The target is methylated-DNA--[protein]-cysteine S-methyltransferase from Anaerococcus.

Target sequence: MKYAFYKSRIGILKFSYDKKIESISLVKKSNALSERTPATDKVFGQIEEYLRGERKEFTIYDLLEIMGTDFQKEVIKELRNIPYGEKSTYKKVAKNINRKKATRAVANAIGRNPFFIIYPCHRVIRSDGKIGGFAYGVEVKRFLLKLES

Starting antibody Fv, numbered sequentially along each chain: VH: EVQLQESGPSLVKPSQTLSLTCSVTGDSITYSFYSWIRKFPGNKLEYMGYIIDTGYANYHPSLKSRISITRDTSKNQHYLQLSSVTTEDTATYYCANNNLFYWGEGTLVTVSA VL: DIVLTQSPATLSVTPGDSVSLSCRASQSISYFLHWYQQKSHESPRLLIKYARRSISGIPSRFSGSGSGTDFTLSINSVETEDFGMYFCQQNLGHPYTFGGGTKLEIK

Structure prediction before any mutation:
């Protein structure tokens, strides 16, 4: 497993990759060797464009590999169907993947999303309209929602 | 509720720099994106550009050599400067938030000798 | 630049009529098309975002449809306060652009 680190306006992004990029996370500091590649540079470049408001759709999905169970992959792929500037709910995501009774398990899978921003877990809120949780803190989620609003 | 108000001179001579201020109330510009738009005589609208909270600005390519959008977060204001104006820059100038939900009232700027 | 072509340029109607305003993009803009109303001496007001998303405080008689290159704003039963200019705007491609507008006027 190799890593690449990038500074951004929301903090340090940590890319974890082998052949393809397997996760992108937000960390407080770089604590491993940073080995940037053309692929990690391209994906980071699109994230930076998104954070500047310049990019609203991504074209780099073929550089990513979603690791995990079939259920987790199904949930994460459904996030991509939530349009830019829209919000969905945990219940609606569960319904859309034909798992109406699994809303808590869907929420847990969303919380373990390996590709925040690119697979837009920040667009999923509670049915009562409250923002809900976020792996990297509610303030980051609030920023991303405001960016798209 | 977010409110935006444009201010600045209503008359500018050719070759001078047009300078406008957008004052924002009801939201902090620290975490917001703000835009400038102008409406020409004849109802043509042009998106001029925007600025984000880091100071990064994105400009219409035709204006890129003459335009500057800046901000002062302590005053909750952002600014438009357009250099080397001609009569073709006569327009009503608006500031708006980045999703264009909230627009200022607009200010007419006439460029004439 | 992505050109937005609005038609018709002017639409004359009687209050109570239902109307449709067209916006056509020179290339696909997916759903990144927004509709604005501007009355005389007023600022533009957002009516519809992302092709068909309703805006809080906008009367339900306004609706949007379309995707890709062809978009429609519909007004069901026009009211006297609806007369004015209507603009479409895209924010997918830089520079962002507006349509030339449709004037909705009383017959």
């Amino acid at each position: 497993m190799k890593y690449a680190f990038y500074k951004s306006r929301i903090g340090i992004l940590k890319f974890s990759y082998d052949k393809k990029i397997e996760s992108i996370s937000l960390v407080k500091k770089s604590n491993a060797l940073s080995e940037r590649t053309p692929a990690t540079d391209k994906v980071f470049g699109q994230i930076e464009e998104y954070l500047r408001g310049e990019r609203k759709e991504f074209t780099i999905y073929d550089l990513l590999e979603i690791m995990g169970t079939d259920f987790q992959k199904e949930v994460i792929k459904e996030l991509r169907n939530i349009p830019y500037g829209e919000k969905s709910t945990y219940k609606k995501v569960a319904k859309n993947i034909n798992r109406k009774k699994a809303t808590r398990a869907v929420a847990n899978a969303i919380g373990r999303n390996p590709f925040f921003i690119i697979y837009p877990c920040h667009r999923v809120i509670r049915s009562d309209g409250k923002i809900g949780g976020f792996a990297y803190g509610v303030e980051v989620k609030r920023f991303l929602l405001k960016l798209e609003s | 509720e977010v409110q935006l108000q444009e201010s600045g001179p209503s008359l500018v001579k050719p070759s001078q720099t047009l300078s406008l201020t957008c004052s924002v109330t009801g939201d902090s510009i620290t975490y917001s994106f703000y835009s400038w738009i102008r409406k020409f005589p004849g109802n043509k609208l042009e998106y001029m550009g925007y600025i984000i909270d880091t100071g990064y600005a994105n400009y219409h390519p035709s204006l890129k050599s003459r335009i500057s959008i800046t901000r002062d977060t302590s005053k909750n204001q952002h600014y438009l400067q357009l250099s080397s104006v001609t009569t073709e820059d006569t327009a009503t100038y608006y500031c708006a938030n980045n999703n264009l939900f909230y627009w200022g009232e607009g200010t007419l700027v006439t460029v004439s000798a | 630049d992505i050109v937005l072509t609005q038609s018709p340029a002017t639409l004359s109607v009687t209050p109570g009529d239902s109307v449709s305003l067209s916006c056509r993009a020179s290339q696909s803009i997916s759903y990144f098309l927004h509709w604005y109303q501007q009355k005389s001496h007023e600022s533009p007001r957002l009516l519809i975002k992302y092709a068909r998303r309703s805006i809080s405080g906008i009367p339900s008689r306004f609706s949007g449809s379309g995707s890709g290159t062809d978009f429609t704003l519909s007004i069901n039963s026009v009211e006297t306060e609806d007369f004015g200019m209507y603009f479409c705007q895209q924010n997918l491609g830089h520079p962002y652009t507006f349509g030339g507008g449709t004037k909705l006027e009383i017959k």

All structures and binding effects described here are predicted by computation, not measured in a laboratory.

## Trial 1: Three VL aromatics

What happens with VL Y31R + F32L + Y50H? Predicted affinity falls sharply, so the starting design stays. Originally, VL Tyr31, Phe32 and Tyr50 cover the target's Lys56, Glu57 and Pro83 to Gly85, and both tyrosines hydrogen-bond to its backbone. The variant cannot be placed reliably. Losing that aromatic surface is a plausible cause, though no single mutation can be blamed.

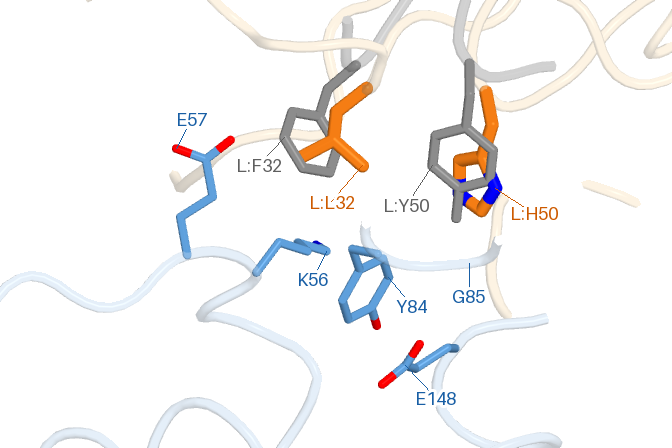
VL F32L + Y50H near target Lys56, Tyr84 and Glu148, with old side chains gray, new ones orange and target residues blue. These views use one predicted model apiece and draw its polar contacts as dashes; a bond that most other predictions lack is treated as absent in the text.

## Trial 2: VH 53 and VL 91

How does VH D53Y + VL N91R fare? It comes out far behind in the prediction and is dropped. VH Asp53 normally forms a salt bridge with target Arg9, while VL Asn91 sits against target Lys56, where arginine might be repelled. Without a dependable pose for the variant, that remains a guess.

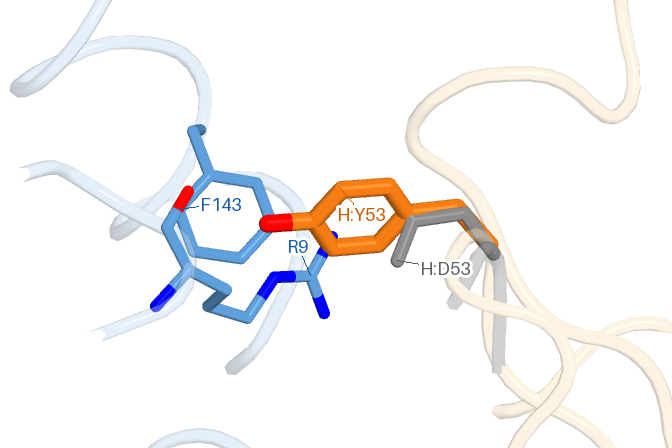
VH D53Y laid onto the earlier pose, beside target Arg9 and Phe143.

## Trial 3: Isoleucine in CDR-H1

What does VH F33I do? It is expected to help, and gives the best design so far. Phenylalanine rests on target Gly53 and Leu147, whereas isoleucine rests on Arg52 and Leu147. The smaller side chain may let its neighbors settle differently: the VH Thr30 backbone gains a hydrogen bond to target Lys146.

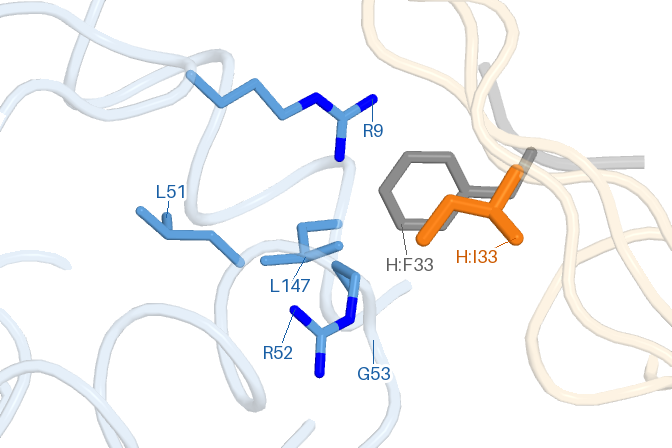
VH F33I among target Arg52, Gly53 and Leu147.

## Trial 4: The side chain at VH 30

Does VH T30I matter? Predicted affinity is about the same, so threonine stays for now. Either residue bonds to target Lys146 through its backbone, which may explain why the side chain makes little difference.

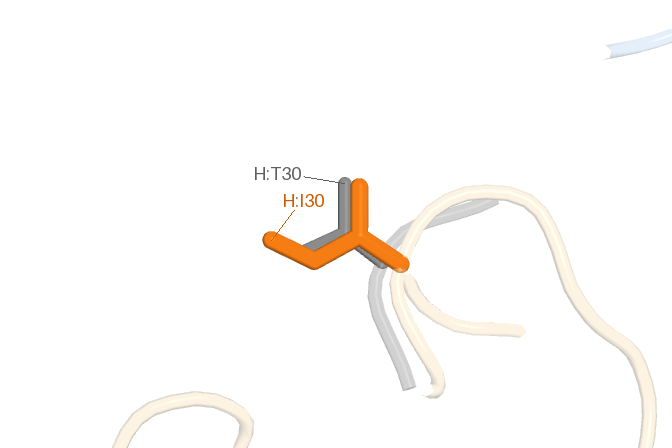
VH T30I, with no target residue close enough to draw.

## Trial 5: Proline and glycine in CDR-L3

What about VL N91P + L92G? The pair is expected to hurt badly and is discarded. The VL Asn91 backbone hydrogen-bonds to target Lys56, which VL Leu92 only grazes. Proline restricts a backbone and glycine loosens it, so the loop may change shape, but no trustworthy pose emerges to show this.

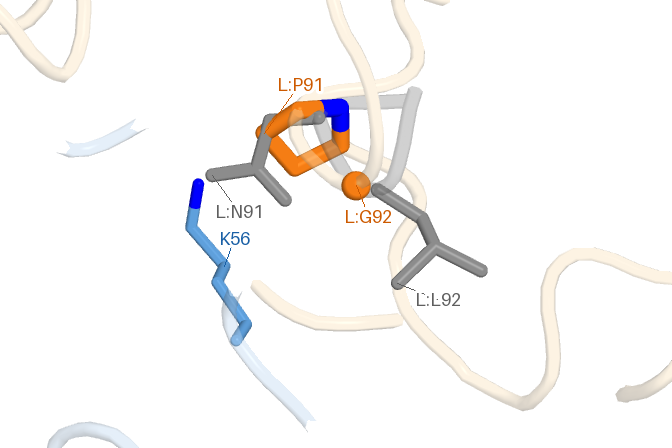
VL N91P + L92G beside target Lys56.

## Trial 6: CDR-H2 and CDR-H3

Where does VH Y50S + N98H land? It comes out ahead in the prediction, and both mutations are kept. VH Ser50 gives up the tyrosine's contacts with target Glu54. VH His98 preserves the asparagine's hydrogen bond to the target's Leu147 backbone and adds packing against Gly53. A ring may suit the exposed backbone at a glycine, though either mutation could drive the gain.

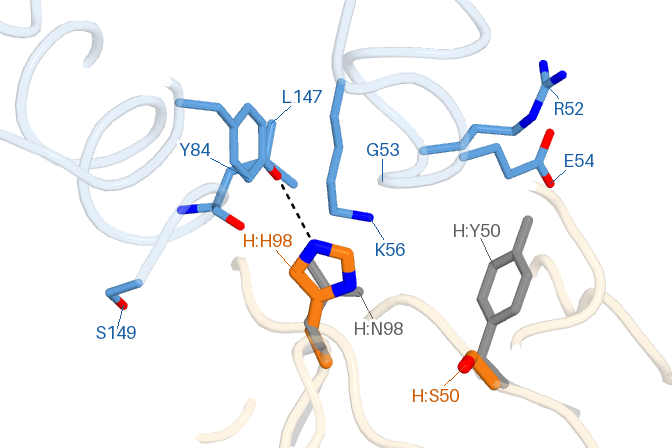
VH Y50S + N98H with target Gly53, Glu54 and Leu147.

## Trial 7: VH 30 and VH 58

What comes of VH T30I + N58R? Predicted affinity rises, and both carry forward. VH Arg58 lies against target Glu54, replacing asparagine's hydrogen bond and bringing positive charge near an acid. VH Ile30 keeps its backbone bond, while VH Tyr31 gains contacts with target Lys146 and Leu147. Since T30I alone was neutral on an earlier design, arginine is the likelier contributor.

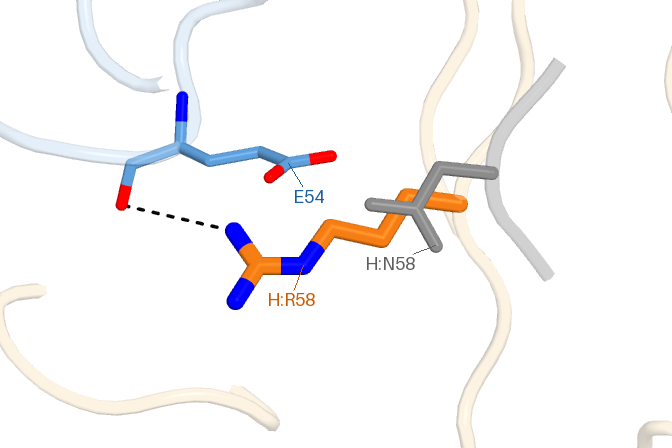
VH N58R next to target Glu54.

## Trial 8: A tyrosine and a lysine

Does VH S50Y + VL S30K help or hurt? It is expected to hurt, and is set aside. VH Tyr50 hydrogen-bonds to target Arg52 and Glu54, where serine had no lasting contact, and VL Lys30 turns a hydrogen bond with target Glu57 into a salt bridge. However, VH Ser28, Ile30 and Tyr31 lose contacts with target Lys146, which may outweigh those gains.

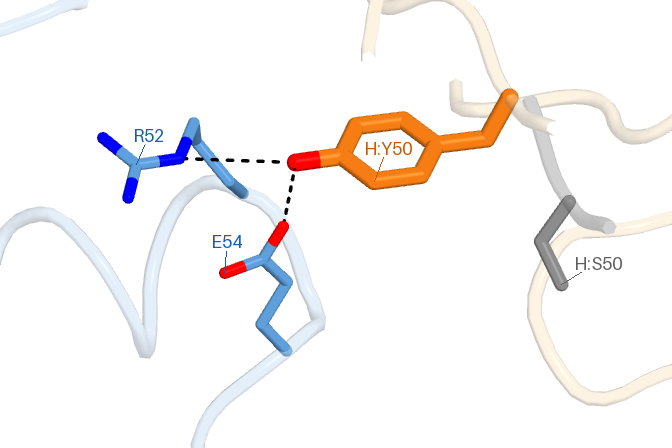
VH S50Y beside target Arg52 and Glu54.

## Trial 9: VH 53 alone

How does VH D53Y do by itself? Predicted affinity falls, so aspartate stays. Tyrosine nestles against target Arg9, Leu51 and Phe143 and bonds to the Leu51 backbone, but forfeits the Arg9 salt bridge. Charge pairing appears to be worth more here than extra packing.

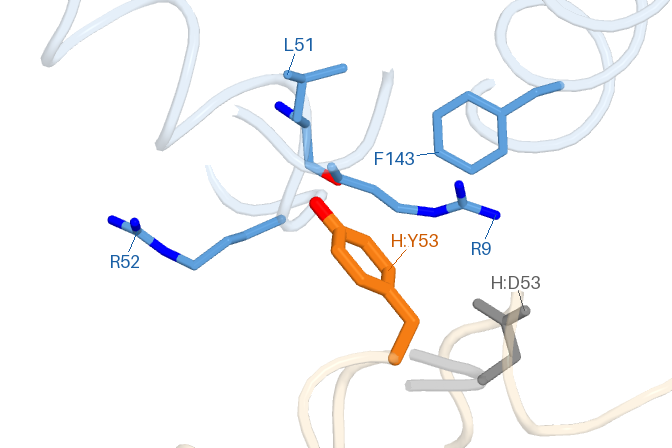
VH D53Y among target Arg9, Leu51 and Phe143.

## Trial 10: Two added charges

What is the effect of VH S32D + VL L92K? The pair comes out far behind in the prediction and is not kept. Two glancing contacts become salt bridges, VH Asp32 with target Lys146 and VL Lys92 with target Glu57. Meanwhile, VH Ile30 and Tyr31 lose their backbone bonds to the target. Charged groups must shed water to pair up, so the new bridges may not repay that loss.

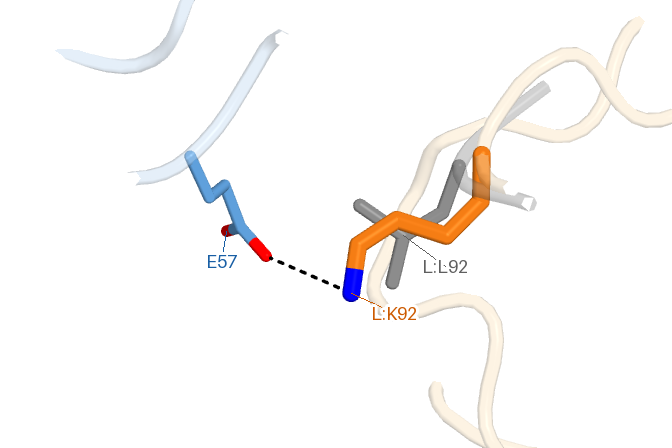
VL L92K next to target Glu57.

## Trial 11: VH 50 alone

And VH S50Y on its own? It is expected to hurt, leaving serine in the best design so far. Tyrosine adds packing and a hydrogen bond at target Glu54, but VH Tyr56 loses its bond to that residue, and VH Tyr31 loses contacts with target Lys146 and Leu147. In this setting, the larger side chain seems to cost contacts elsewhere.

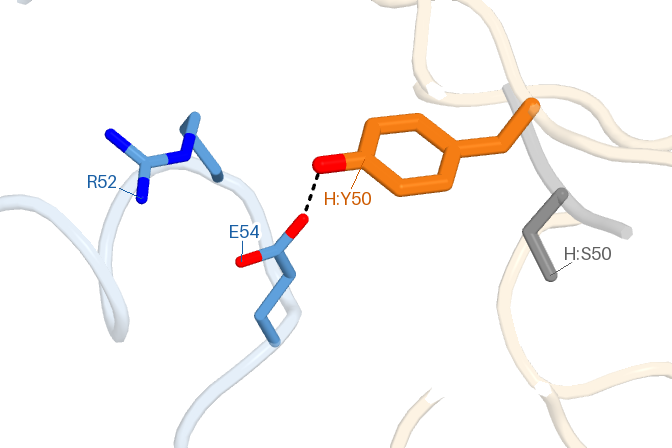
VH S50Y with target Arg52 and Glu54.

## Trial 12: Three loops at once

What happens with VH S50Y + VH F101E + VL Y96W? Predicted affinity rises, and all three are adopted. VH Tyr50 now bonds to target Arg52 and Glu54. VL Trp96 loses the tyrosine's hydrogen bond to target Lys56, and VH 101 makes no stable contact before or after.

The binder also shifts, with CDR-H1 trading contacts at target Lys146 for Arg9 and Ile10. The new pose may accommodate VH Tyr50 better, but the contacts do not reveal which partner mutation allows it.

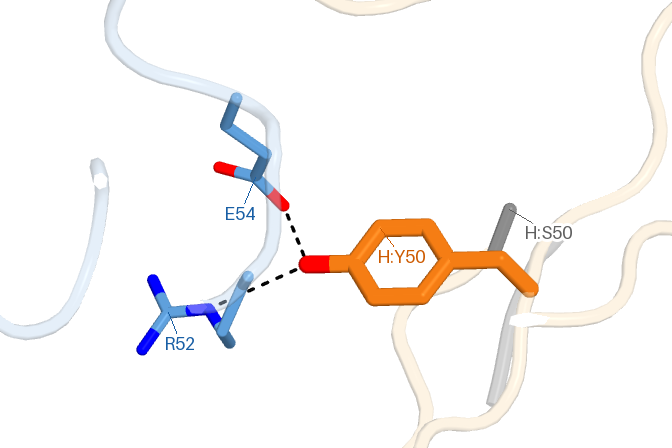
VH S50Y near target Arg52 and Glu54, with the old binder laid onto the new pose.

## Trial 13: Moving a charge in CDR-H1

How does VH D27T + Y31E compare? It comes out behind in the prediction and is dropped. VH Thr27 loses the aspartate's salt bridge to target Lys146, which VH Glu31 only brushes. The tyrosine's packing against target Ile10 and Phe143 disappears too, along with its backbone bond to Arg9. Glutamate is probably a poor match for that hydrophobic patch, though either mutation could be costly.

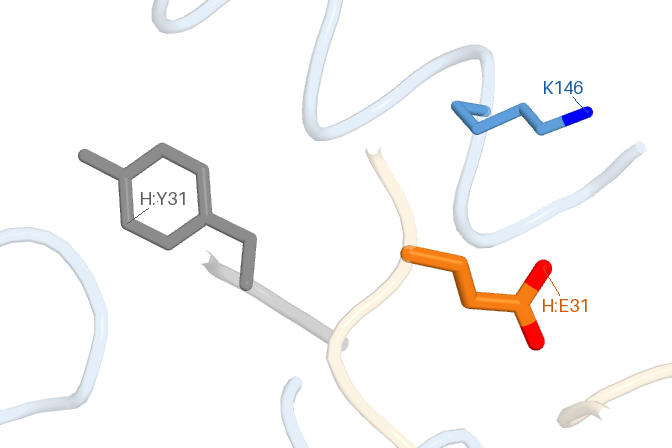
VH Y31E near target Lys146, with the old binder laid onto the new pose.

## Trial 14: CDR-L1 and CDR-L3

What does VL S30K + H94F bring? It is expected to help, and both mutations join the best design so far. Neither old residue holds a steady contact in this pose. VL Lys30 now forms a salt bridge with target Glu57, and VL Phe94 leans on target Glu54. Unlike in trial 8, no contacts are lost elsewhere, which may explain the difference.

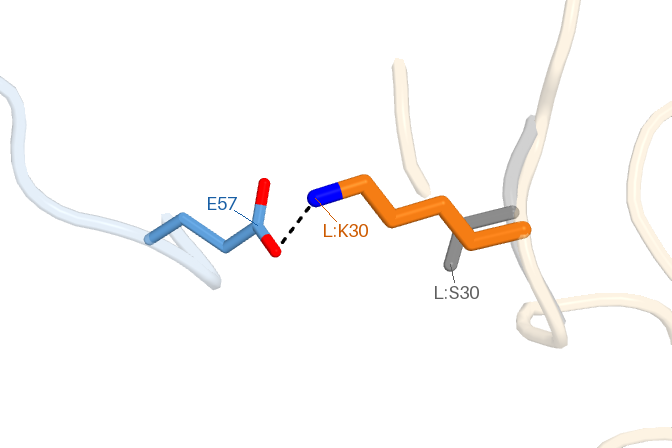
VL S30K beside target Glu57.

## Trial 15: Two tyrosines and a leucine

Where does VH Y50F + VL Y50K + VL L92A lead? Predicted affinity falls, and none is kept. VH Phe50 still packs but lacks the hydroxyl that bonded to target Arg52 and Glu54. VL Lys50 bonds to the target's backbone but gives up ring packing against Tyr84 and Gly85, and VL Ala92 no longer rests on target Lys56. Any of these losses could matter.

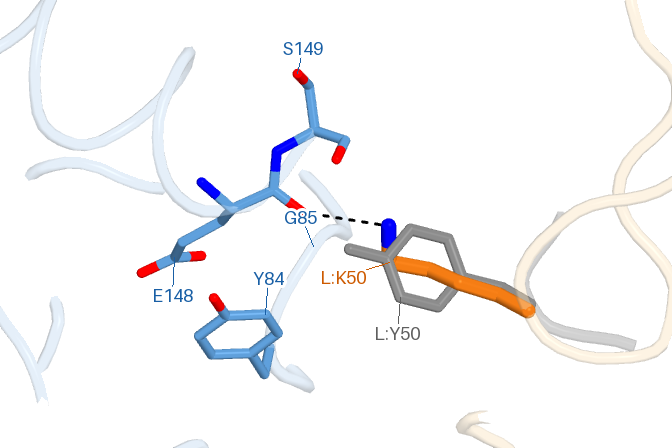
VL Y50K among target Tyr84, Gly85, Glu148 and Ser149.

## What this target wants

The best design overall comes from trial 14 and is far ahead of the start in the prediction. It carries VH T30I + F33I + N58R + N98H + F101E and VL S30K + H94F + Y96W, with VH 50 back at tyrosine.

Final sequence: VH: EVQLQESGPSLVKPSQTLSLTCSVTGDSIIYSIYSWIRKFPGNKLEYMGYIIDTGYARYHPSLKSRISITRDTSKNQHYLQLSSVTTEDTATYYCANHNLEYWGEGTLVTVSA VL: DIVLTQSPATLSVTPGDSVSLSCRASQSIKYFLHWYQQKSHESPRLLIKYARRSISGIPSRFSGSGSGTDFTLSINSVETEDFGMYFCQQNLGFPWTFGGGTKLEIK

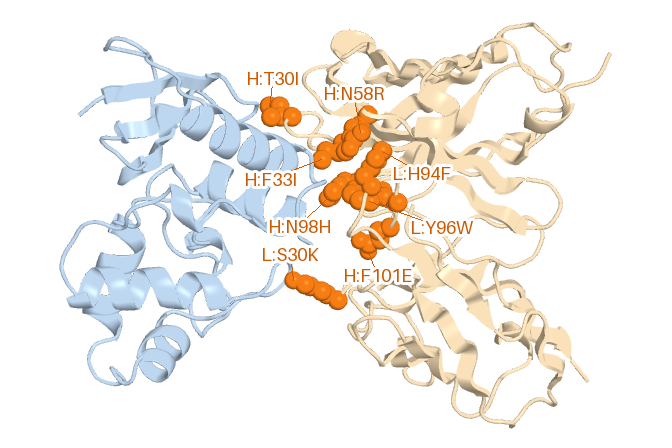
The final complex, with the target pale blue, the binder pale orange and side chains that differ from the start as orange spheres.

The predictions favor opposite charges at particular sites: VH Asp53 at target Arg9, VH Arg58 at target Glu54, and VL Lys30 at target Glu57. They prefer a compact hydrophobic residue at VH 33, against target Arg52. The favored design also places rings across the surface: VH Tyr31 on target Ile10 and Phe143, VH His98 on target Gly53 and Leu147, VL Phe94 on target Glu54, and VL Tyr31, Phe32 and Tyr50 around target Tyr84. Most of these were tested only in combination, and tyrosine at VH 50 comes out ahead of serine only alongside VH Glu101 and VL Trp96.

The predictions argue against stripping the VL aromatics, trading VH Asp53 for tyrosine, or putting proline and glycine at VL 91 and 92. They also suggest judging each new salt bridge or hydrogen bond by what it displaces, especially the backbone bonds made by CDR-H1.